Scientist: The target is a nucleotidyltransferase domain-containing protein from the Terrabacteria group: MDKRKNKRKIASRETIIRKLKEATASLEKEIKIDKVYLFGSYANGNPRDYSDVDVAVISPDFGKNFINETVFLMEFFHKTGLIVEPHVYTRDEYKEAIEGTFLYDEVIQKGITI

The starting nanobody, numbered sequentially like the target, is: QVQLVESGGGLVQAGGSLRLACIASGRLSSILIMAWFRQAPGKEREFVAAIDWSSGKAYYGESVKGRFTISRDNAKNTVYLQMNRLKPEDTAVYFCAAFQIVRDSLGGRFLSRFWGQGTQVTVSS

Backbone model:
């Protein structure tokens, strides 16, 4: 029995990235995707037992109804077995991101592109 | 900033019903979505239902569609989950979640999520 599979609630960053890449490939069959970022504690190496996986998805298909889009991503990422906190951004929000905003500082600058 | 308190869990026979409530308090401006998740022993949390806080439009996970109803009372800052025709597979801790838009000092938006403590639902066969 591989004891590493039994150690903790916190999945490794490598496992999370692999799962997110697979999920993103599937998601691209449903919407156009400009970028996907892993950010927050898993990207920066500080996850806690209760930490959600923070994922930002930038799409030109977003912006019509943020609630529908957020629920869509929640349902979609649930299938991966990860507890993902989805963050919906439009193409325009991404293009207009500036230093000092959450999207620029926490997602673009500190996140990991998937 | 947002505190969520669930209630209404308990033990019920298969085929029975329960109604969960989640009361939100604290800084409640800009709540977009209230939702229910559940976590069975040894499993990850799974999405159950969500409600658009302003319009009341409801969304459901496939396993509960047609059996569960989410509703809200904006005046009481409360979301409800009516659970009918319960199955043993519905046994879990049910968590309330709130999704809130937060603005940084430059007007950029981000989404923040808050969890309640959970309430146990046990469905006996």
């Amino acid at each position: 029995m591989d004891k590493r599979k039994n150690k903790r609630k916190i999945a490794s960053r490598e496992t999370i990235i692999r799962k997110l890449k697979e999920a993103t490939a599937s998601l691209e069959k449903e919407i156009k995707i400009d970028k996907v970022y892993l950010f927050g504690s898993y990207a920066n190496g500080n996850p806690r037992d209760y930490s959600d996986v923070d994922v930002a998805v930038i799409s030109p298909d977003f912006g019509k109804n943020f609630i529908n889009e957020t629920v869509f991503l929640m349902e979609f990422f649930h299938k991966t077995g990860l507890i993902v906190e989805p963050h919906v951004y439009t193409r325009d929000e991404y293009k207009e991101a500036i230093e000092g905003t959450f999207l620029y500082d926490e997602v673009i600058q500190k996140g990991i592109t998937i | 900033q947002v505190q969520l308190v669930e209630s209404g869990g308990g033990l019920v026979q298969a085929g029975g019903s329960l109604r969960l409530a989640c009361i939100a308090s604290g800084r409640l401006s800009s709540i977009l979505i209230m939702a229910w998740f559940r976590q069975a022993p040894g499993k990850e949390r799974e999405f159950v239902a969500a409600i658009d806080w302003s319009s009341g439009k409801a969304y459901y996970g496939e396993s509960v569609k047609g059996r569960f109803t989410i509703s809200r009372d904006n005046a009481k800052n409360t979301v409800y989950l009516q659970m009918n025709r319960l199955k043993p597979e519905d046994t879990a801790v049910y968590f309330c979640a709130a999704f809130q838009i937060v603005r940084d000092s430059l007007g950029g938006r981000f989404l923040s999520r808050f969890w309640g403590q959970g309430t146990q639902v046990t469905v006996s066969s």

Colleague: All structures and binding effects here are predictions, as none of these binders has been made or tested.

Scientist: The first trial makes Tyr59Ser and Phe110Gly in the binder. Tyr59, in CDR2, lies against target Ile67, Asn68 and Val71 and hydrogen-bonds to Asn68, while Phe110, in CDR3, meets target Phe102. What happens?

Colleague: The predicted effect is negative, and the binder sits differently. Ser59 now contacts target Phe66, and Gly110 only grazes Met74. Losing two aromatic rings probably removes packing that holds the original orientation.

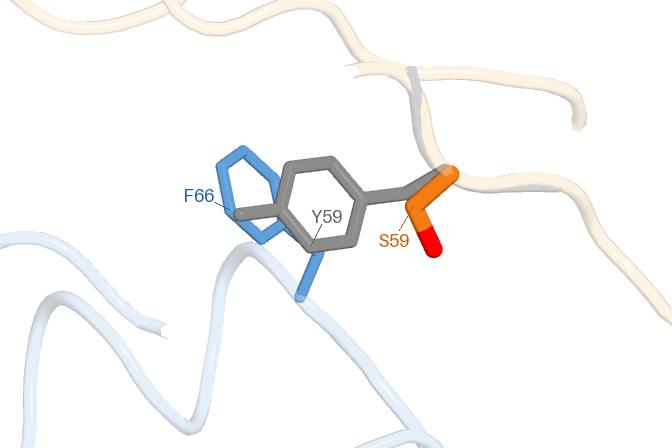
Tyr59Ser near target Phe66, with the old binder laid onto the new pose; the old side chain is gray, the new one orange and target residues blue. Only one of the repeated predictions is pictured each time, with dashes for its possible hydrogen bonds; the description keeps to bonds found in a majority of the models.

Scientist: Back on the starting design, what about Asp52Glu, Asp104Lys, Phe110Leu and Leu111Tyr? Binder Asp52 touches target Ile67, and Asp104 contacts Thr101 and hydrogen-bonds to the backbone of Phe102, Phe110's partner. Leu111 brushes target Thr70 and Glu85 through His87.

Colleague: This is a far poorer predicted binder, with no reliable placement. Reversing the charge at 104 could cost the backbone bond, though any of the four might contribute.

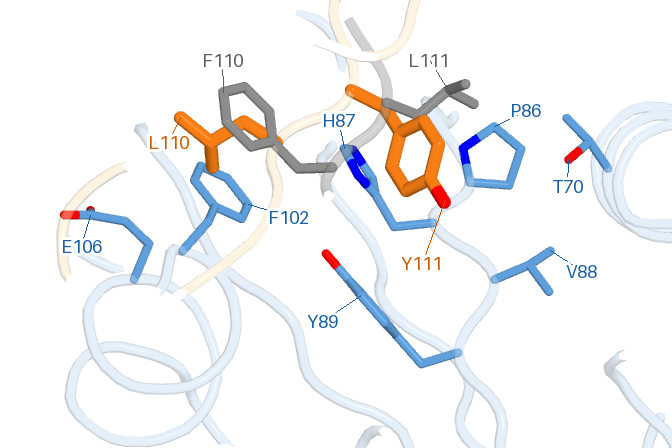
Leu111Tyr and Phe110Leu, laid onto the earlier pose, near target Thr70, His87 and Phe102.

Scientist: And Asp104Val with Phe110His, at the two positions facing target Thr101 and Phe102?

Colleague: The predicted effect is negative. His110 still meets Phe102, but Val104 makes no lasting contact and binder Leu106 loses Thr101. Binder Arg45 also comes near the like-charged target Arg8. Valine's side chain cannot accept a hydrogen bond, which plausibly loosens the loop.

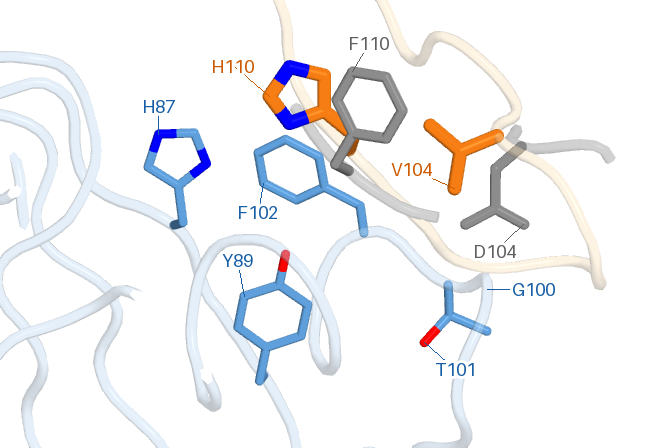
Asp104Val and Phe110His beside target Gly100, Thr101 and Phe102.

Scientist: Next come Ile33Val, Asp52Leu, Phe99Leu and Ser112Phe. Binder Ile33 rests on target Ile67 and Thr70, Asp52 on Ile67, and Phe99 on Met74, while Ser112 just reaches Glu85.

Colleague: The predicted effect is strongly negative, and no dependable binding arrangement emerges. Smaller side chains at 33 and 99 may fit the target helix less snugly, but there are no new contacts to confirm that.

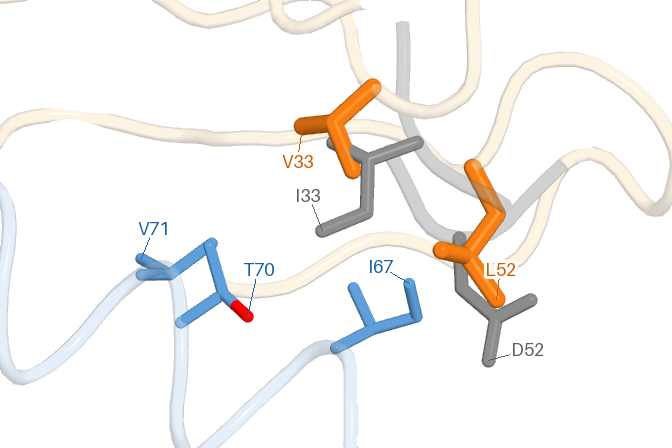
Ile33Val and Asp52Leu with target Ile67, Thr70 and Val71.

Scientist: What of Asp104Phe and Arg109Val? Asp104 holds target Thr101 and Phe102. Arg109 lies against target Phe66, hydrogen-bonds to Val88's backbone, bonds through its own backbone to Tyr89, and forms a salt bridge with Glu93.

Colleague: They give a much poorer predicted binder whose position is uncertain. Neither hydrophobic replacement can make the old side chain's polar bonds, so CDR3 probably loses two anchors together.

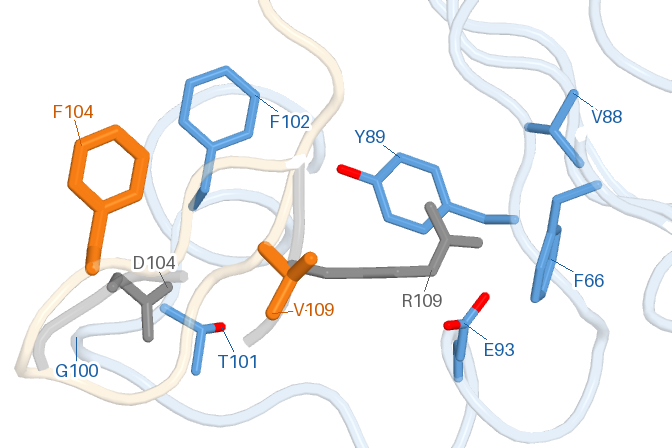
Arg109Val and Asp104Phe, laid onto the earlier pose, with target Phe66, Val88, Glu93 and Phe102.

Scientist: Suppose the mutations are Tyr59Asn, Leu106Ile, Ser112Asn and Arg113Lys. Tyr59 sits on the target helix around Asn68, Leu106 touches target Gly100 and Thr101, and Ser112 skims Glu85. Arg113 contacts Glu85 and forms a salt bridge with target Asp52.

Colleague: The predicted effect is sharply negative, with no trustworthy pose. Asparagine lacks tyrosine's broad surface, and lysine may not reproduce arginine's bonding geometry, but their shares cannot be separated.

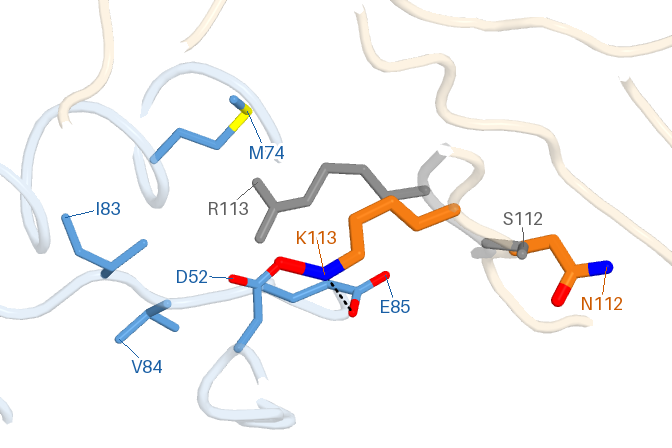
Arg113Lys and Ser112Asn near target Asp52, Val84 and Glu85.

Scientist: How about Leu32Glu, Asp52Tyr, Leu106Gly and Arg109Val? Binder Leu32 and Asp52 both touch target Ile67, Leu106 covers Gly100 and Thr101, and Arg109 links Phe66, Val88, Tyr89 and Glu93.

Colleague: That variant is a far poorer predicted binder and cannot be placed with confidence. Losing Arg109's network is one plausible cause. The start remains the best design so far.

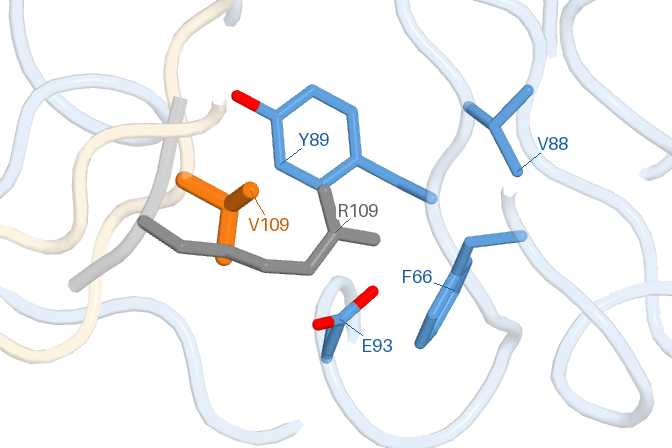
Arg109Val, laid onto the earlier pose, among target Phe66, Val88, Tyr89 and Glu93.

Scientist: Then Leu106Lys, Phe110Tyr, Leu111Gln and Ser112Lys? Leu106 and Phe110 contact the target from Gly100 to Phe102, whereas Leu111 and Ser112 make only glancing contacts around Glu85.

Colleague: The predicted effect is positive, and all four carry forward. Lys106 keeps the old contacts and hydrogen-bonds to target Glu99's backbone. Gln111 bonds to target Pro86's backbone and rests against His87. Tyr110 stays on Phe102, Lys112 has no consistent partner, and framework Phe47 gains target Val71. The added backbone bonds may secure CDR3, although no single mutation can take the credit.

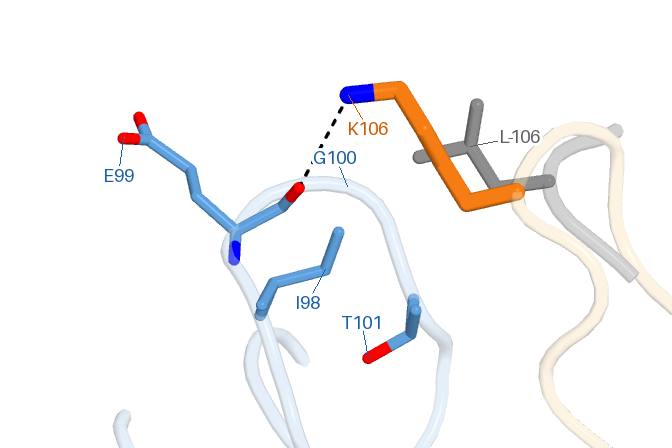
Leu106Lys beside target Glu99, Gly100 and Thr101.

Scientist: On that design, what do Tyr110Arg and Gln111Leu do? Tyr110 touches target Phe102, and Gln111 engages Pro86 and His87.

Colleague: The predicted effect is about neutral, so neither is kept. Arg110 still meets Phe102, and Leu111 contacts target Phe66 instead of Pro86 and His87. Binder Phe47 loses Val71, and Lys106 loses Thr101. New hydrophobic packing may offset those losses, and Gln111's bond appears dispensable here.

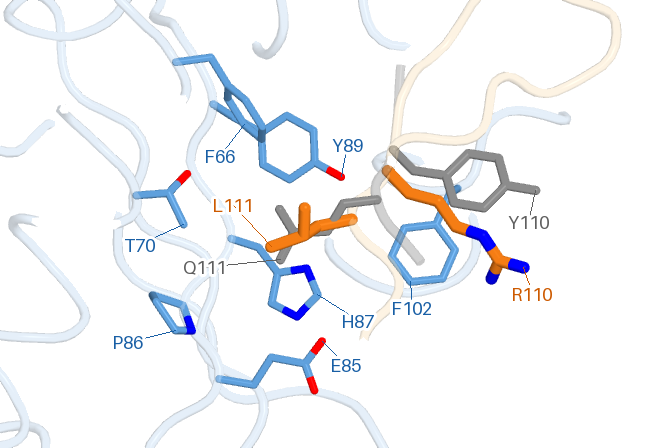
Gln111Leu and Tyr110Arg with target Phe66, Pro86, His87 and Phe102.

Scientist: Consider Asp52Glu, Lys57Ser, Tyr59His and Tyr110Asn. Binder Asp52 touches target Ile67, Lys57 grazes Asn68, Tyr59 spans both plus Val71, and Tyr110 meets Phe102.

Colleague: The result is a poorer predicted binder. Glu52 and Asn110 retain their partners, Ser57 has none, and His59 keeps only Val71. Binder Ile33 gains Val71, while Phe47 trades it for His78. Losing tyrosine's packing and its Asn68 hydrogen bond is a likely contributor.

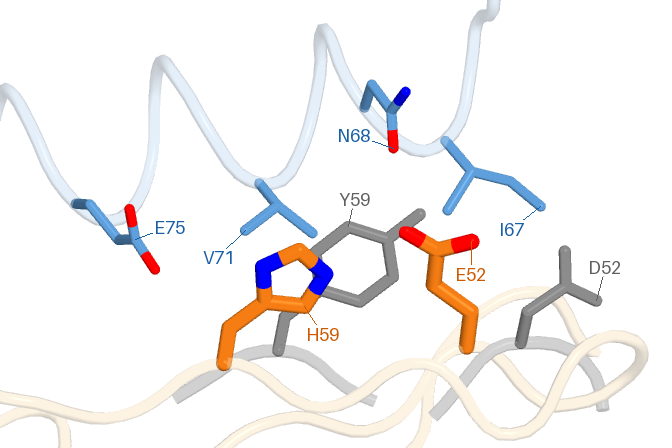
Tyr59His and Asp52Glu near target Ile67, Asn68 and Val71.

Scientist: What about Arg109Asn with Arg113Ile? Arg109 engages target Phe66, Val88, Tyr89 and Glu93, and Arg113 engages target Asp52 and Glu85.

Colleague: Here the predicted effect is negative. Asn109 scarcely reaches Tyr89, and Ile113 retains only Glu85. Binder Lys106 loses its Glu99 bond, and Gln111 exchanges His87 for Phe66. Both salt bridges disappear, suggesting that these acidic target residues favor positive partners.

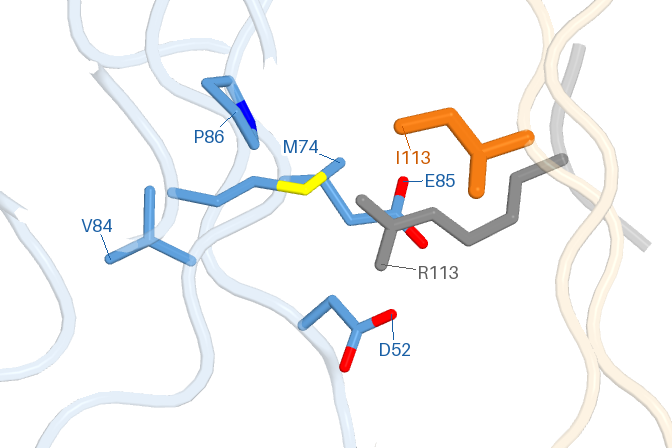
Arg113Ile with target Asp52, Val84 and Glu85.

Scientist: And Tyr59Lys with Asp104Gly? Tyr59 covers target Ile67, Asn68 and Val71, while Asp104 holds Thr101 and the Phe102 backbone.

Colleague: That pair makes a poorer predicted binder. Lys59 touches only Val71, and Gly104 has no stable contact. Binder Phe47 loses Val71, and Lys106 loses Thr101. Giving up a hydrogen bond in each of two patches probably accounts for it.

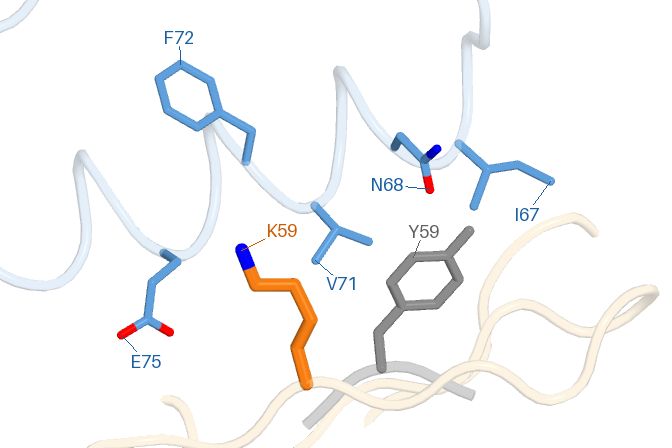
Tyr59Lys beside target Ile67, Asn68 and Val71.

Scientist: Another trial combines Asp52Thr, Tyr59His, Gly108Leu and Arg109Thr. Binder Asp52 and Tyr59 share target Ile67, Gly108 lightly touches Thr101, and Arg109 has its network around Glu93.

Colleague: The predicted effect is strongly negative, leaving the pose unresolved. Disturbing Tyr59 and Arg109 together may weaken the hold of both CDR2 and CDR3, though the other mutations could matter too.

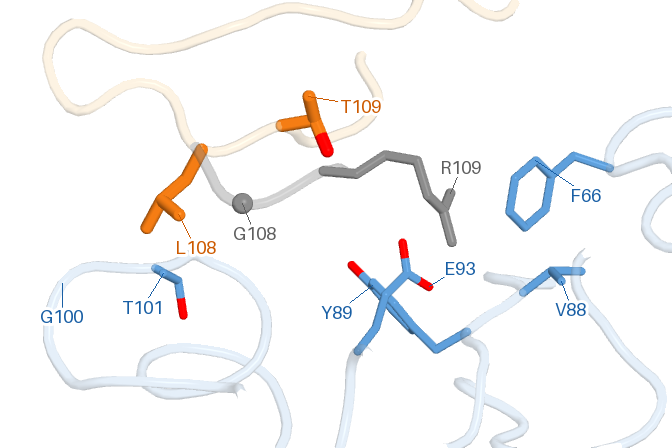
Arg109Thr and Gly108Leu, laid onto the earlier pose, near target Phe66, Glu93 and Thr101.

Scientist: What follows from Leu32Gln and Tyr110Phe, where the old residues touch target Ile67 and Phe102 respectively?

Colleague: Predicted binding is essentially unchanged, and the best design so far stands. Both replacements keep those partners, although binder Gln111 loses His87. Tyrosine's hydroxyl seems to add little at 110.

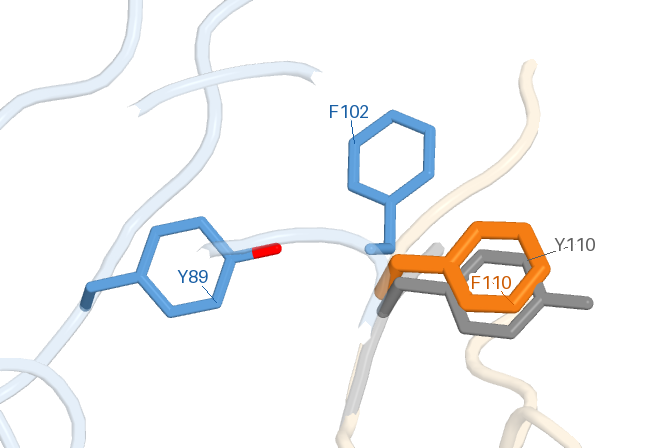
Tyr110Phe with target Tyr89 and Phe102.

Scientist: How do Val102Phe and Gly108Gln fare? Binder Val102 has no regular target contact, and Gly108 just brushes target Thr101.

Colleague: They yield a better predicted binder, and both are kept. Gln108 hydrogen-bonds to target Glu93's backbone and lies against Thr101, while the binder's new Phe102 finds no steady partner. Binder Ser105 gains a bond to target Gly100's backbone. Meanwhile, Phe47 loses Val71, Lys106 its Glu99 bond, and Arg109 its Tyr89 bond. Glutamine may bridge a gap that glycine leaves open, but an indirect contribution from Val102Phe remains possible.

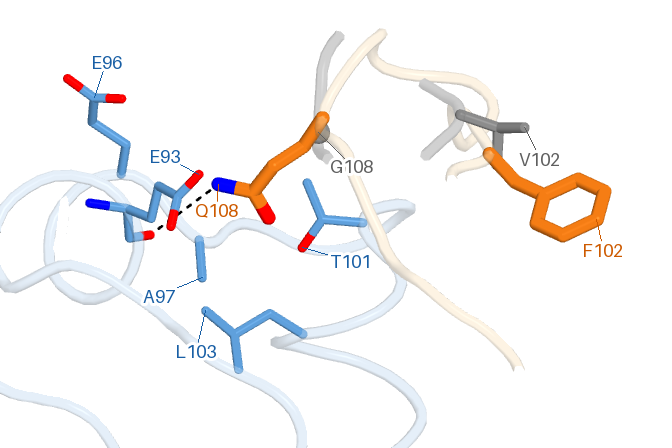
Gly108Gln and Val102Phe with target Glu93, Ala97 and Thr101.

Scientist: From there, what about Ser55Gly and Lys112Ser? Ser55 has no persistent target contact, and Lys112 now skims target Glu85.

Colleague: The predicted effect is negative, so both are dropped. Gly55 likewise lacks a partner, and Ser112 still skims Glu85, so the contacts do not explain the result.

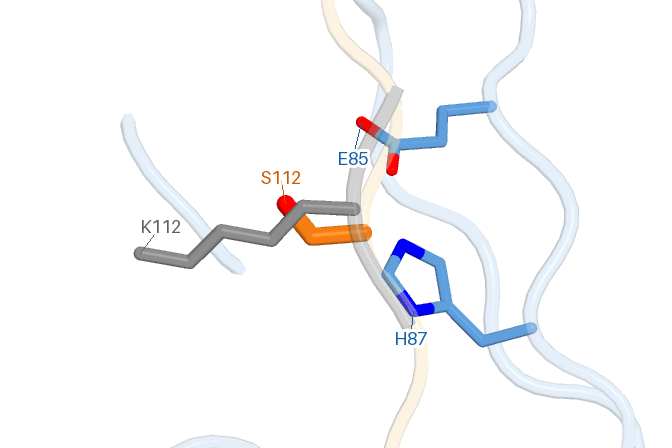
Lys112Ser near target Glu85 and His87.

Scientist: Which design is best overall?

Colleague: The one carrying Val102Phe, Leu106Lys, Gly108Gln, Phe110Tyr, Leu111Gln and Ser112Lys. It is a far better predicted binder than the start, with moderate confidence in its modelled interface: QVQLVESGGGLVQAGGSLRLACIASGRLSSILIMAWFRQAPGKEREFVAAIDWSSGKAYYGESVKGRFTISRDNAKNTVYLQMNRLKPEDTAVYFCAAFQIFRDSKGQRYQKRFWGQGTQVTVSS

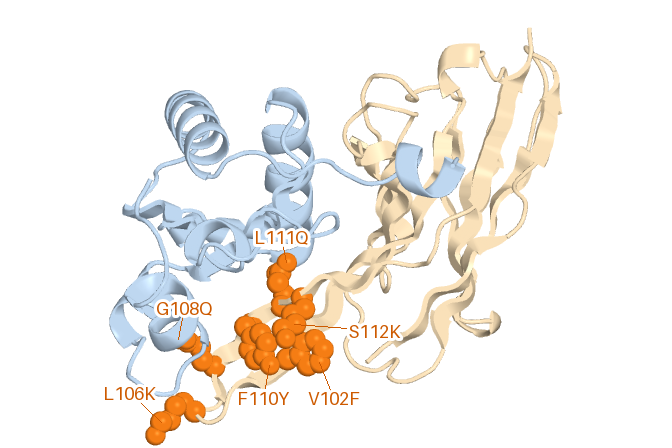
The final complex, with the target pale blue, the binder pale orange and side chains that differ from the start as orange spheres.

Scientist: So what does this target want from a binder?

Colleague: The predictions favor tyrosine at binder position 59, for packing and a hydrogen bond on the target helix around Asn68, with hydrophobic Ile33 and Phe99 along the same helix. In CDR3, they favor Asp104 accepting a bond from target Phe102's backbone, and Arg109 and Arg113 pairing with target Glu93 and Asp52. Long polar side chains at 106, 108 and 111, able to reach the target's backbone, accompany the gains, though leucine can also serve at 111. Position 110 appears tolerant, with phenylalanine, tyrosine or arginine all covering target Phe102.

Because the mutations always come in groups, these individual roles are inferences. The predictions disfavor designs that replace Tyr59, remove the carboxylate at 104, or give up the arginines at 109 and 113.